Design review of a nanobody against a YgiT-type zinc finger domain protein

The target is a YgiT-type zinc finger domain protein from Euryarchaeota.

Target sequence: MKCVICKHGELIPGVTSLLFEKNNSTVVIKSVPVHVCDNCGESYVPDETAEKIMALVESVEKQGIIIDVRNFSSEVPAVCS

Starting nanobody, numbered sequentially along the chain: EVQLVESGGGLVQAGGSLRLSCVASGIIASNGGMAWYRQPPGNERDWVATISSRGTKYADSVKGRFTVSRDNAKNTLYLQMNSLEPEDTATYYCWDDIFKIWGQGTLVTVSS

A model of the two together, with the target as the first chain:
């Protein structure tokens, strides 16, 4: 699949860790599924994934949590309660 | 919510320099990809430069003249544009890949 931004690179599936830092909060989300353009380096986070990440990061910042490190998960098993 | 606001555009003579800024009004990934694009009058939006955890990359038309950088403490992405040519005239846009957000754009006009 070709990069829709530079229109020259090929998108390669992968995972990455995302680091969010603002004020006194640090959030690390590991194992995020992405596609990376091998020409321009653009990462493509699926829309559903991006929405979940935005909500998580905003919640951590709002709560004043200093550090939160977690793996990305699209589903949370009920037994985790 | 996260918003991107570009500034620093304007009118400049060929051979001149401008520095564009893009300020994020929320938390963004410090190791995520961000980029500059430009849309010349009457043309499609073209990729200019990217900064990511893999480093910086540039379109061939701007290599050696433009430098992308960022200051994570200020949530700001920069584009230093040197040796400007009339062909660089365009509206320049900031892009954040994680949240898939475009800025409003800032117009750069390079006169000969």
């Amino acid at each position: 699949m070709k990069c829709v931004i530079c229109k020259h690179g090929e998108l390669i599936p992968g995972v990455t860790s995302l680091l969010f830092e603002k004020n006194n909060s640090t959030v690390v989300i590991k194992s995020v599924p992405v596609h990376v353009c091998d020409n321009c380096g653009e990462s493509y986070v699926p829309d559903e994934t991006a929405e979940k990440i935005m909500a998580l990061v905003e919640s951590v910042e709002k709560q004043g949590i200093i550090i939160d490190v977690r793996n990305f998960s699209s589903e949370v098993p009920a037994v985790c309660s | 919510e996260v918003q991107l606001v570009e500034s620093g555009g304007g009118l400049v003579q060929a051979g001149g320099s401008l520095r564009l800024s893009c300020v994020a009004s929320g938390i963004i990934a410090s190791n995520g990809g961000m980029a500059w694009y430009r849309q010349p009058p009457g043309n499609e939006r073209d990729w200019v430069a990217t900064i990511s955890s893999r480093g910086t990359k540039y379109a061939d038309s701007v290599k050696g003249r433009f430098t992308v950088s960022r200051d994570n403490a200020k949530n700001t992405l920069y584009l230093q544009m040197n040796s400007l040519e009339p062909e660089d005239t365009a509206t320049y846009y900031c892009w954040d890949d994680i949240f898939k957000i475009w800025g409003q754009g800032t117009l750069v006009t390079v006169s000969s």

All structures and effects on binding are computed, not measured.

T50M, in the binder's CDR2, leaves predicted affinity about unchanged. Threonine only grazes target E42, while methionine reaches target I5. The new hydrophobic contact brings no evident gain, so the starting design remains the parent sequence.

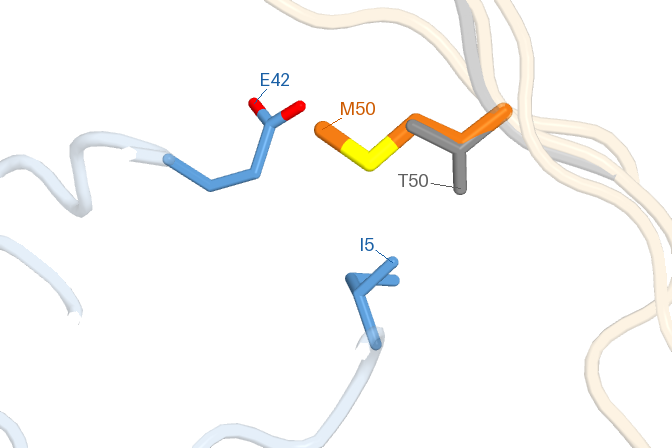
T50M near target I5 and E42, with the old binder overlaid on the new pose, the old side chain gray, the new one orange and target residues blue. Only one of the repeated predictions is pictured each time, with dashes for its possible hydrogen bonds; only those that persist from model to model count as bonds in the text.

G33R, in CDR1, is expected to help. Glycine has no steady contact, whereas arginine forms a salt bridge with target E42, hydrogen-bonds to the S43 backbone and lies against I5 and Y44. Binder R54 also gains contacts with target C40 and E42. Positive charge probably suits this acidic spot, and the mutant becomes the parent sequence.

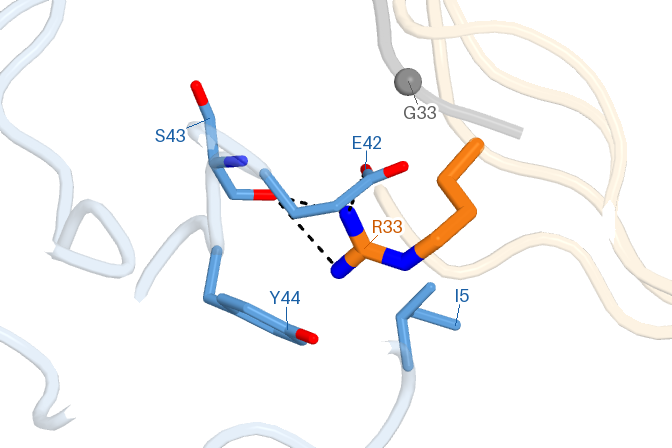
G33R with target I5, E42, S43 and Y44.

S52E, in CDR2, is computed to be unfavorable and is dropped. Serine hydrogen-bonds to target E42, and glutamate replaces that bond with a nearby negative charge, which likely repels it. Binder R54 also loses its hold on target C40 and E42.

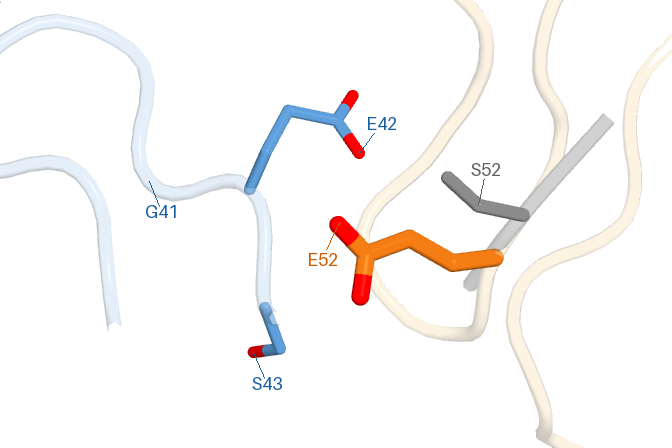
S52E beside target G41, E42 and S43.

With A29L+S52T+R54K, spanning CDR1 and CDR2, predicted affinity decreases sharply. In the parent sequence, A29 touches target F20, S52 bonds to target E42, and R54 engages target C40, G41 and E42. The mutant cannot be placed reliably on the target, and no single mutation can be blamed.

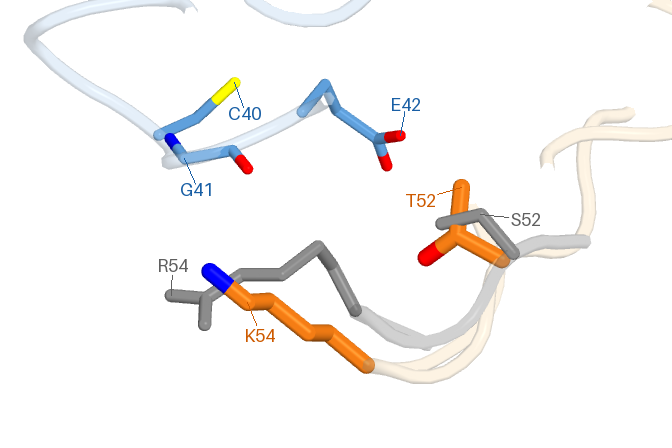
R54K and S52T overlaid on the earlier pose, with target C40, G41 and E42.

The R54G+D97Y mutant is expected to be a much weaker binder. Glycine removes the CDR2 side chain that bonds to the target's C40 backbone, while tyrosine adds bulk in CDR3, where aspartate only brushes target Y44. The modelled pose is too uncertain to show what either does.

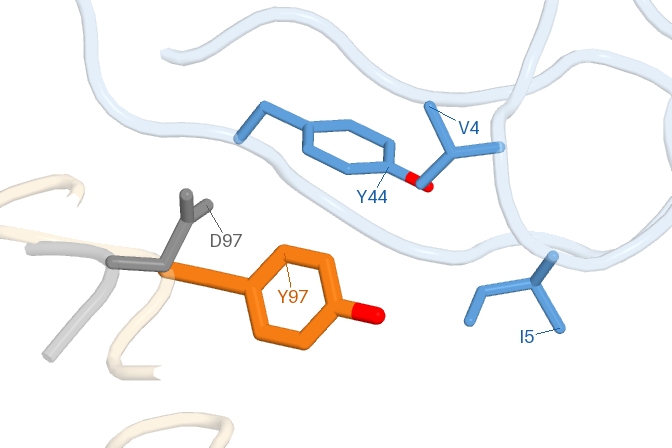
D97Y with target V4, I5 and Y44.

G32F, in CDR1, is predicted to be harmless but no improvement. Glycine has no lasting contact, and the ring settles against target L18, S43 and V45. These added contacts do not explain the flat result, and the mutation is not kept.

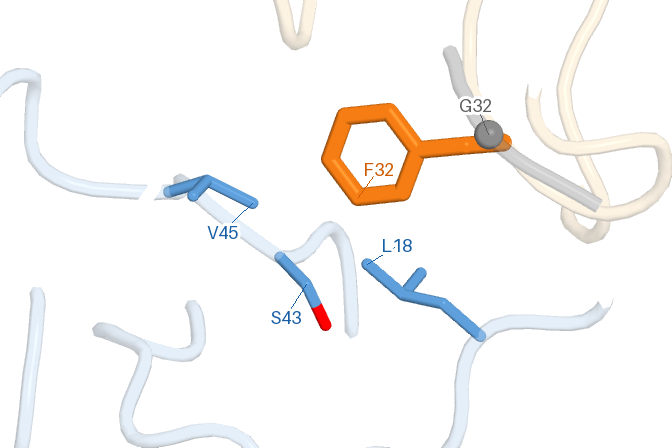
G32F against target L18, S43 and V45.

F99Y, in CDR3, is computed to be neutral. Either ring meets target F20, I53 and M54, suggesting that this hydrophobic patch tolerates the hydroxyl without rewarding it. The parent sequence keeps F99.

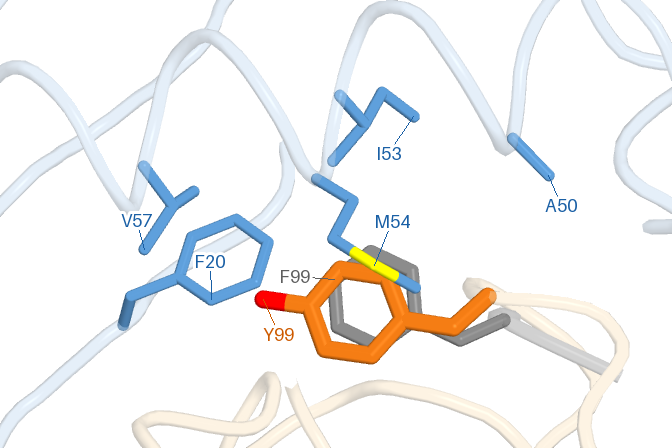
F99Y among target F20, A50, I53, M54 and V57.

S52H is expected to hurt. Histidine gives up serine's hydrogen bond and hardly reaches target E42, and binder R54 again loses its bond to target C40. Since glutamate is also unfavorable here, this CDR2 position probably needs a small hydrogen-bond donor, and serine stays.

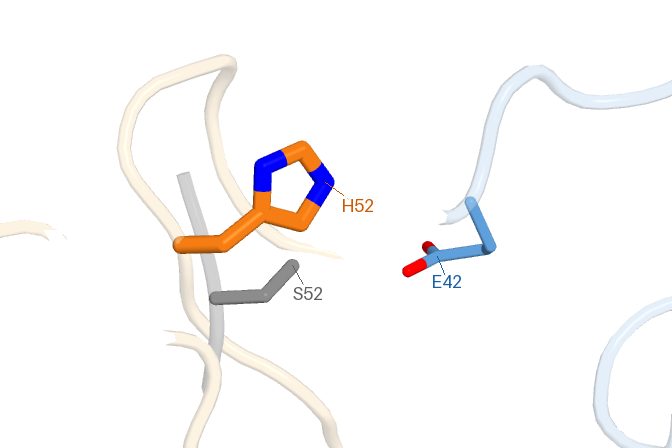
S52H next to target E42.

Predicted affinity increases greatly with I27L+K100Y. In CDR1, leucine keeps isoleucine's contacts with target F20, E21, K22 and V57 and adds E61. In CDR3, lysine only skims target V45 and D47, whereas tyrosine bonds to the V45 backbone and rests on the helical D47 and A50. Closer packing may explain the gain, though neither mutation can take sole credit. Both enter the parent sequence.

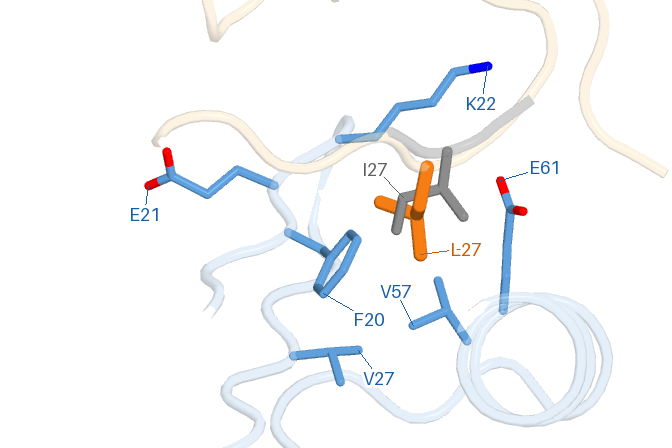
I27L with target F20, E21, K22, V27, V57 and E61.

L27I+S30K+G32F, all in CDR1, is computed to be strongly unfavorable. Isoleucine trades target E21, K22 and E61 for E58. Lysine retains the backbone pairing with target L19 but replaces serine's other hydrogen bonds, to L19 and E21, with simple packing. Phenylalanine again meets target L18, S43 and V45, while CDR3 loses contacts with target V45 and I53. The cause cannot be isolated, and the parent sequence stands.

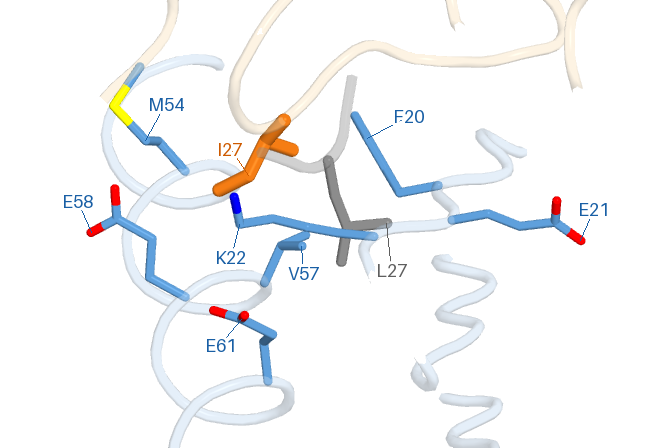
L27I with target F20, E21, K22, M54, V57, E58 and E61.

The S30K+G32F+I98F mutant is expected to be a stronger binder. K30 now forms a salt bridge with target E21 in place of serine's hydrogen bond, and F32 covers target L18, S43 and V45. In CDR3, I98 touches target L18 and V45, whereas F98 spans F20, V45, A50 and I53, plausibly filling the space between strand and helix. Binder I28 also gains a backbone bond with target E21. The mutations join the parent sequence together, with credit going to the set.

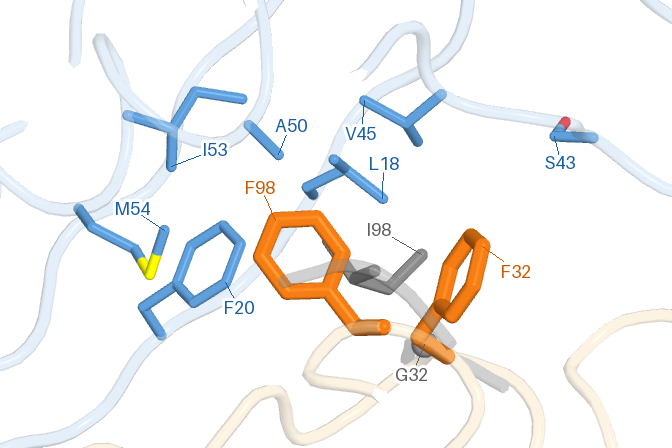
I98F and G32F with target L18, F20, S43, V45, A50, I53 and M54.

K57W+F98L is predicted to be harmful and is set aside. In CDR2, tryptophan keeps lysine's contact with target I5 and adds E42. In CDR3, leucine picks up target L18 but no longer reaches A50 and I53, and binder I28 loses its backbone bond. Shorter reach toward the helix may matter, as may the lost positive charge.

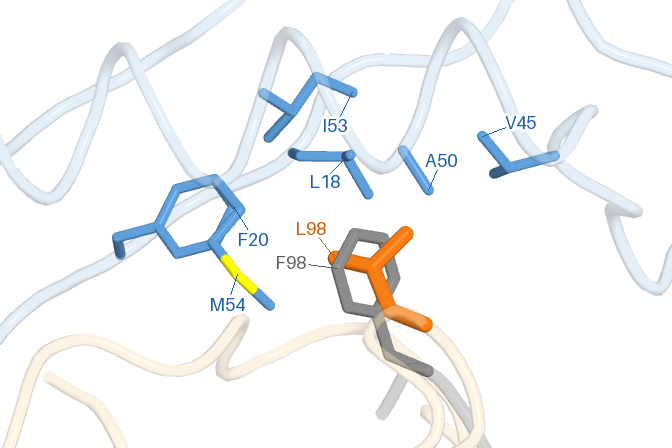
F98L among target L18, F20, V45, A50, I53 and M54.

L27I alone makes little difference to predicted affinity. This CDR1 residue keeps target K22 and V57 and exchanges F20 and M54 for E58. Leucine stays, but either isomer seems acceptable in this background, which cautions against attributing the earlier large swings to position 27 alone.

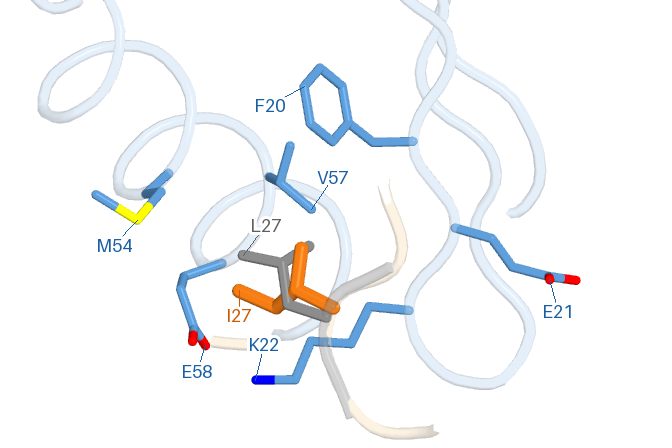
L27I near target F20, E21, K22, M54, V57 and E58.

I28F+R54G is expected to hurt badly. In CDR1, phenylalanine preserves the backbone bond to target E21. In CDR2, glycine loses arginine's bond to target C40 and its packing against G41, and scarcely meets E42. The contacts make R54G the likelier cause, although it is not tested alone.

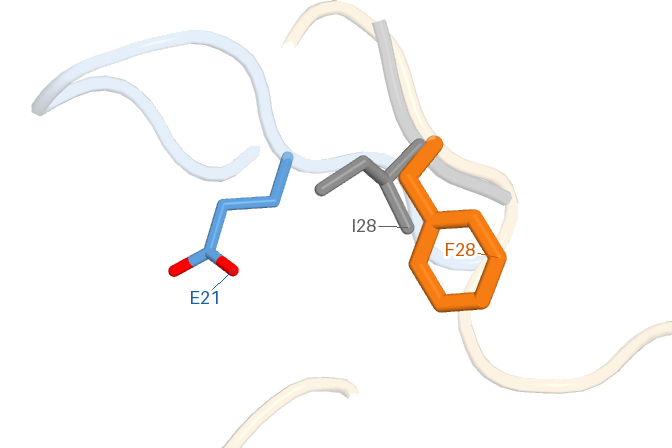
I28F beside target E21.

Predicted affinity decreases steeply with R33L+K57F+Y100K, which alters every CDR. L33 lies along target G41, E42 and S43 without arginine's salt bridge or hydrogen bond. Position 57 moves from target I5 to C40 and G41, and position 100 swaps a faint contact with target D47 for one with S43. The pose shifts too, and binder N31 loses target S17 and L18. Removing a charged anchor may contribute, but the effects cannot be separated.

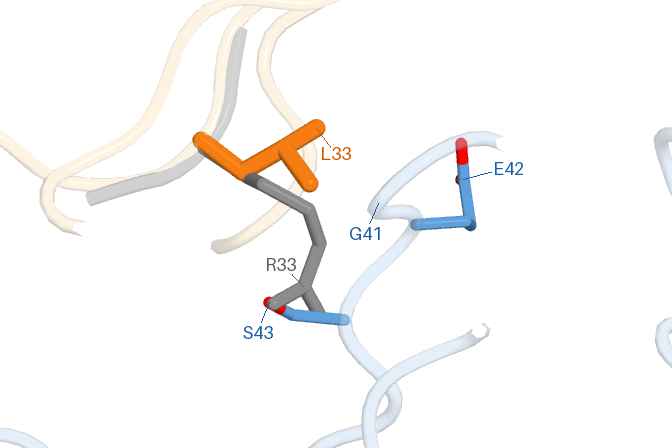
R33L with target G41, E42 and S43, the old binder overlaid on the new pose.

A29I+N31K+K57L is predicted to be very harmful. I29 keeps target F20 and adds L18, and L57 still touches target I5. The clearest loss is at CDR1 position 31, where asparagine bonds to the target backbone at S17 and L19 and lysine finds no stable partner. A short amide probably fits this strand edge better than a long, charged chain, though the other mutations may share the blame.

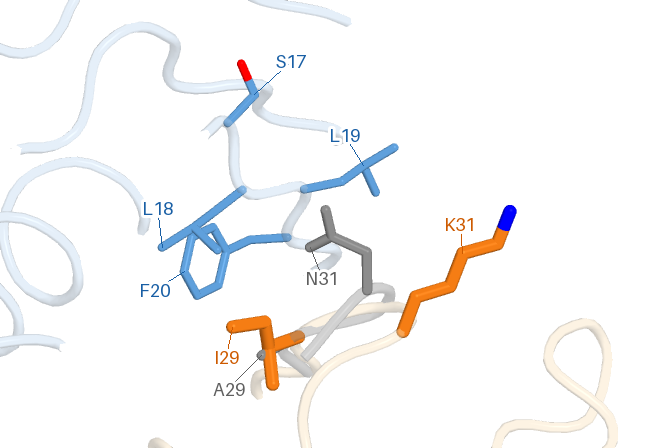
A29I and N31K along target S17, L18, L19 and F20.

F32G+R54G+K57F is expected to give a far weaker binder. It removes the CDR1 ring covering target L18, S43 and V45, along with the CDR2 arginine bonded to target C40, and replaces the lysine beside target I5. No dependable pose emerges, so the new contacts are unknown.

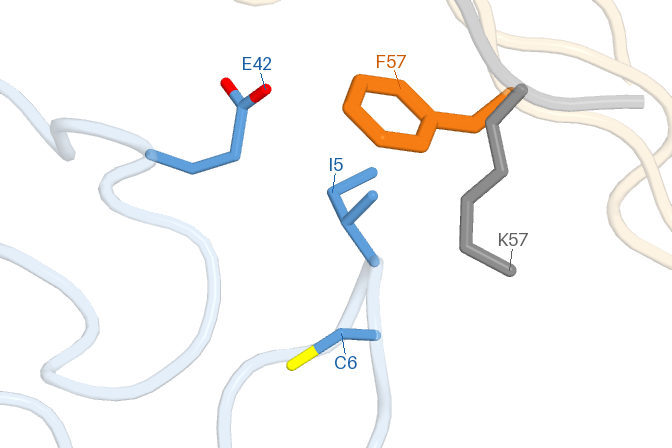
K57F near target I5, C6 and E42.

G26D+A29G, in CDR1, is computed to be highly unfavorable. In the parent sequence, G26 lightly touches target E21 and K22, and A29 sits against target F20. Aspartate might repel target E21, and glycine might loosen the loop, but without a trustworthy pose both ideas are conjecture.

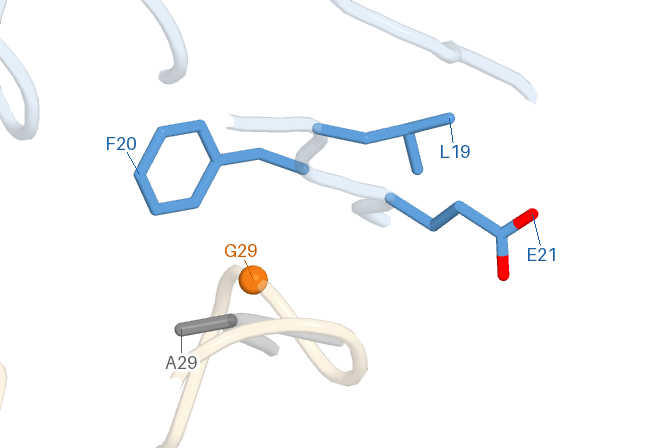
A29G with target L19, F20 and E21.

The best design overall carries I27L+S30K+G32F+G33R+I98F+K100Y. It is expected to be a much stronger binder than the starting nanobody, and its interface is modelled with confidence.

Final sequence: EVQLVESGGGLVQAGGSLRLSCVASGLIAKNFRMAWYRQPPGNERDWVATISSRGTKYADSVKGRFTVSRDNAKNTLYLQMNSLEPEDTATYYCWDDFFYIWGQGTLVTVSS

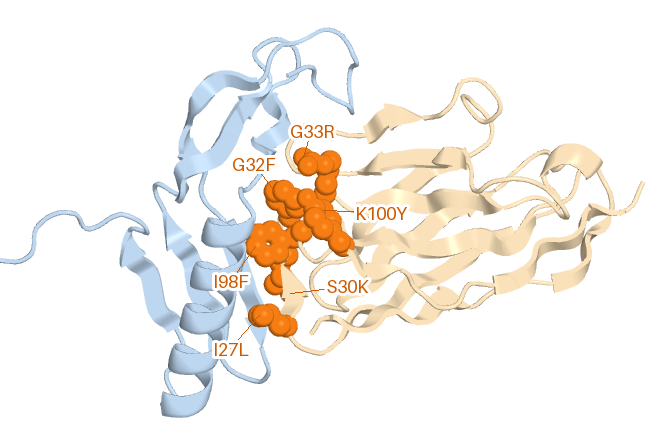
The final complex, with the target pale blue, the binder pale orange and side chains that differ from the start as orange spheres.

The predictions favor a binder whose CDR1 follows the target from S17 to E21, with backbone bonds from positions 28 and 30 and an asparagine at 31. Around target C40 to S43, they favor arginines at binder positions 33 and 54, plus a small donor, serine, at 52. The target's hydrophobic face, including L18, F20, V45, I53, M54 and V57, suits an aliphatic residue at binder position 27, alanine at 29 and aromatic rings at 98 and 99. Binder K30, F32 and F98 are favored as a set, as are L27 and Y100, although Y100 makes little contact in the final model.

The predictions argue against acidic or bulky residues at binder position 52. Every mutant that replaces A29, N31, R33 or R54 is also computed to be much weaker, though always alongside other mutations. Extra hydrophobic contact alone is not enough to raise predicted affinity, and the same mutations can fare very differently with different partners, so each combination needs its own assessment.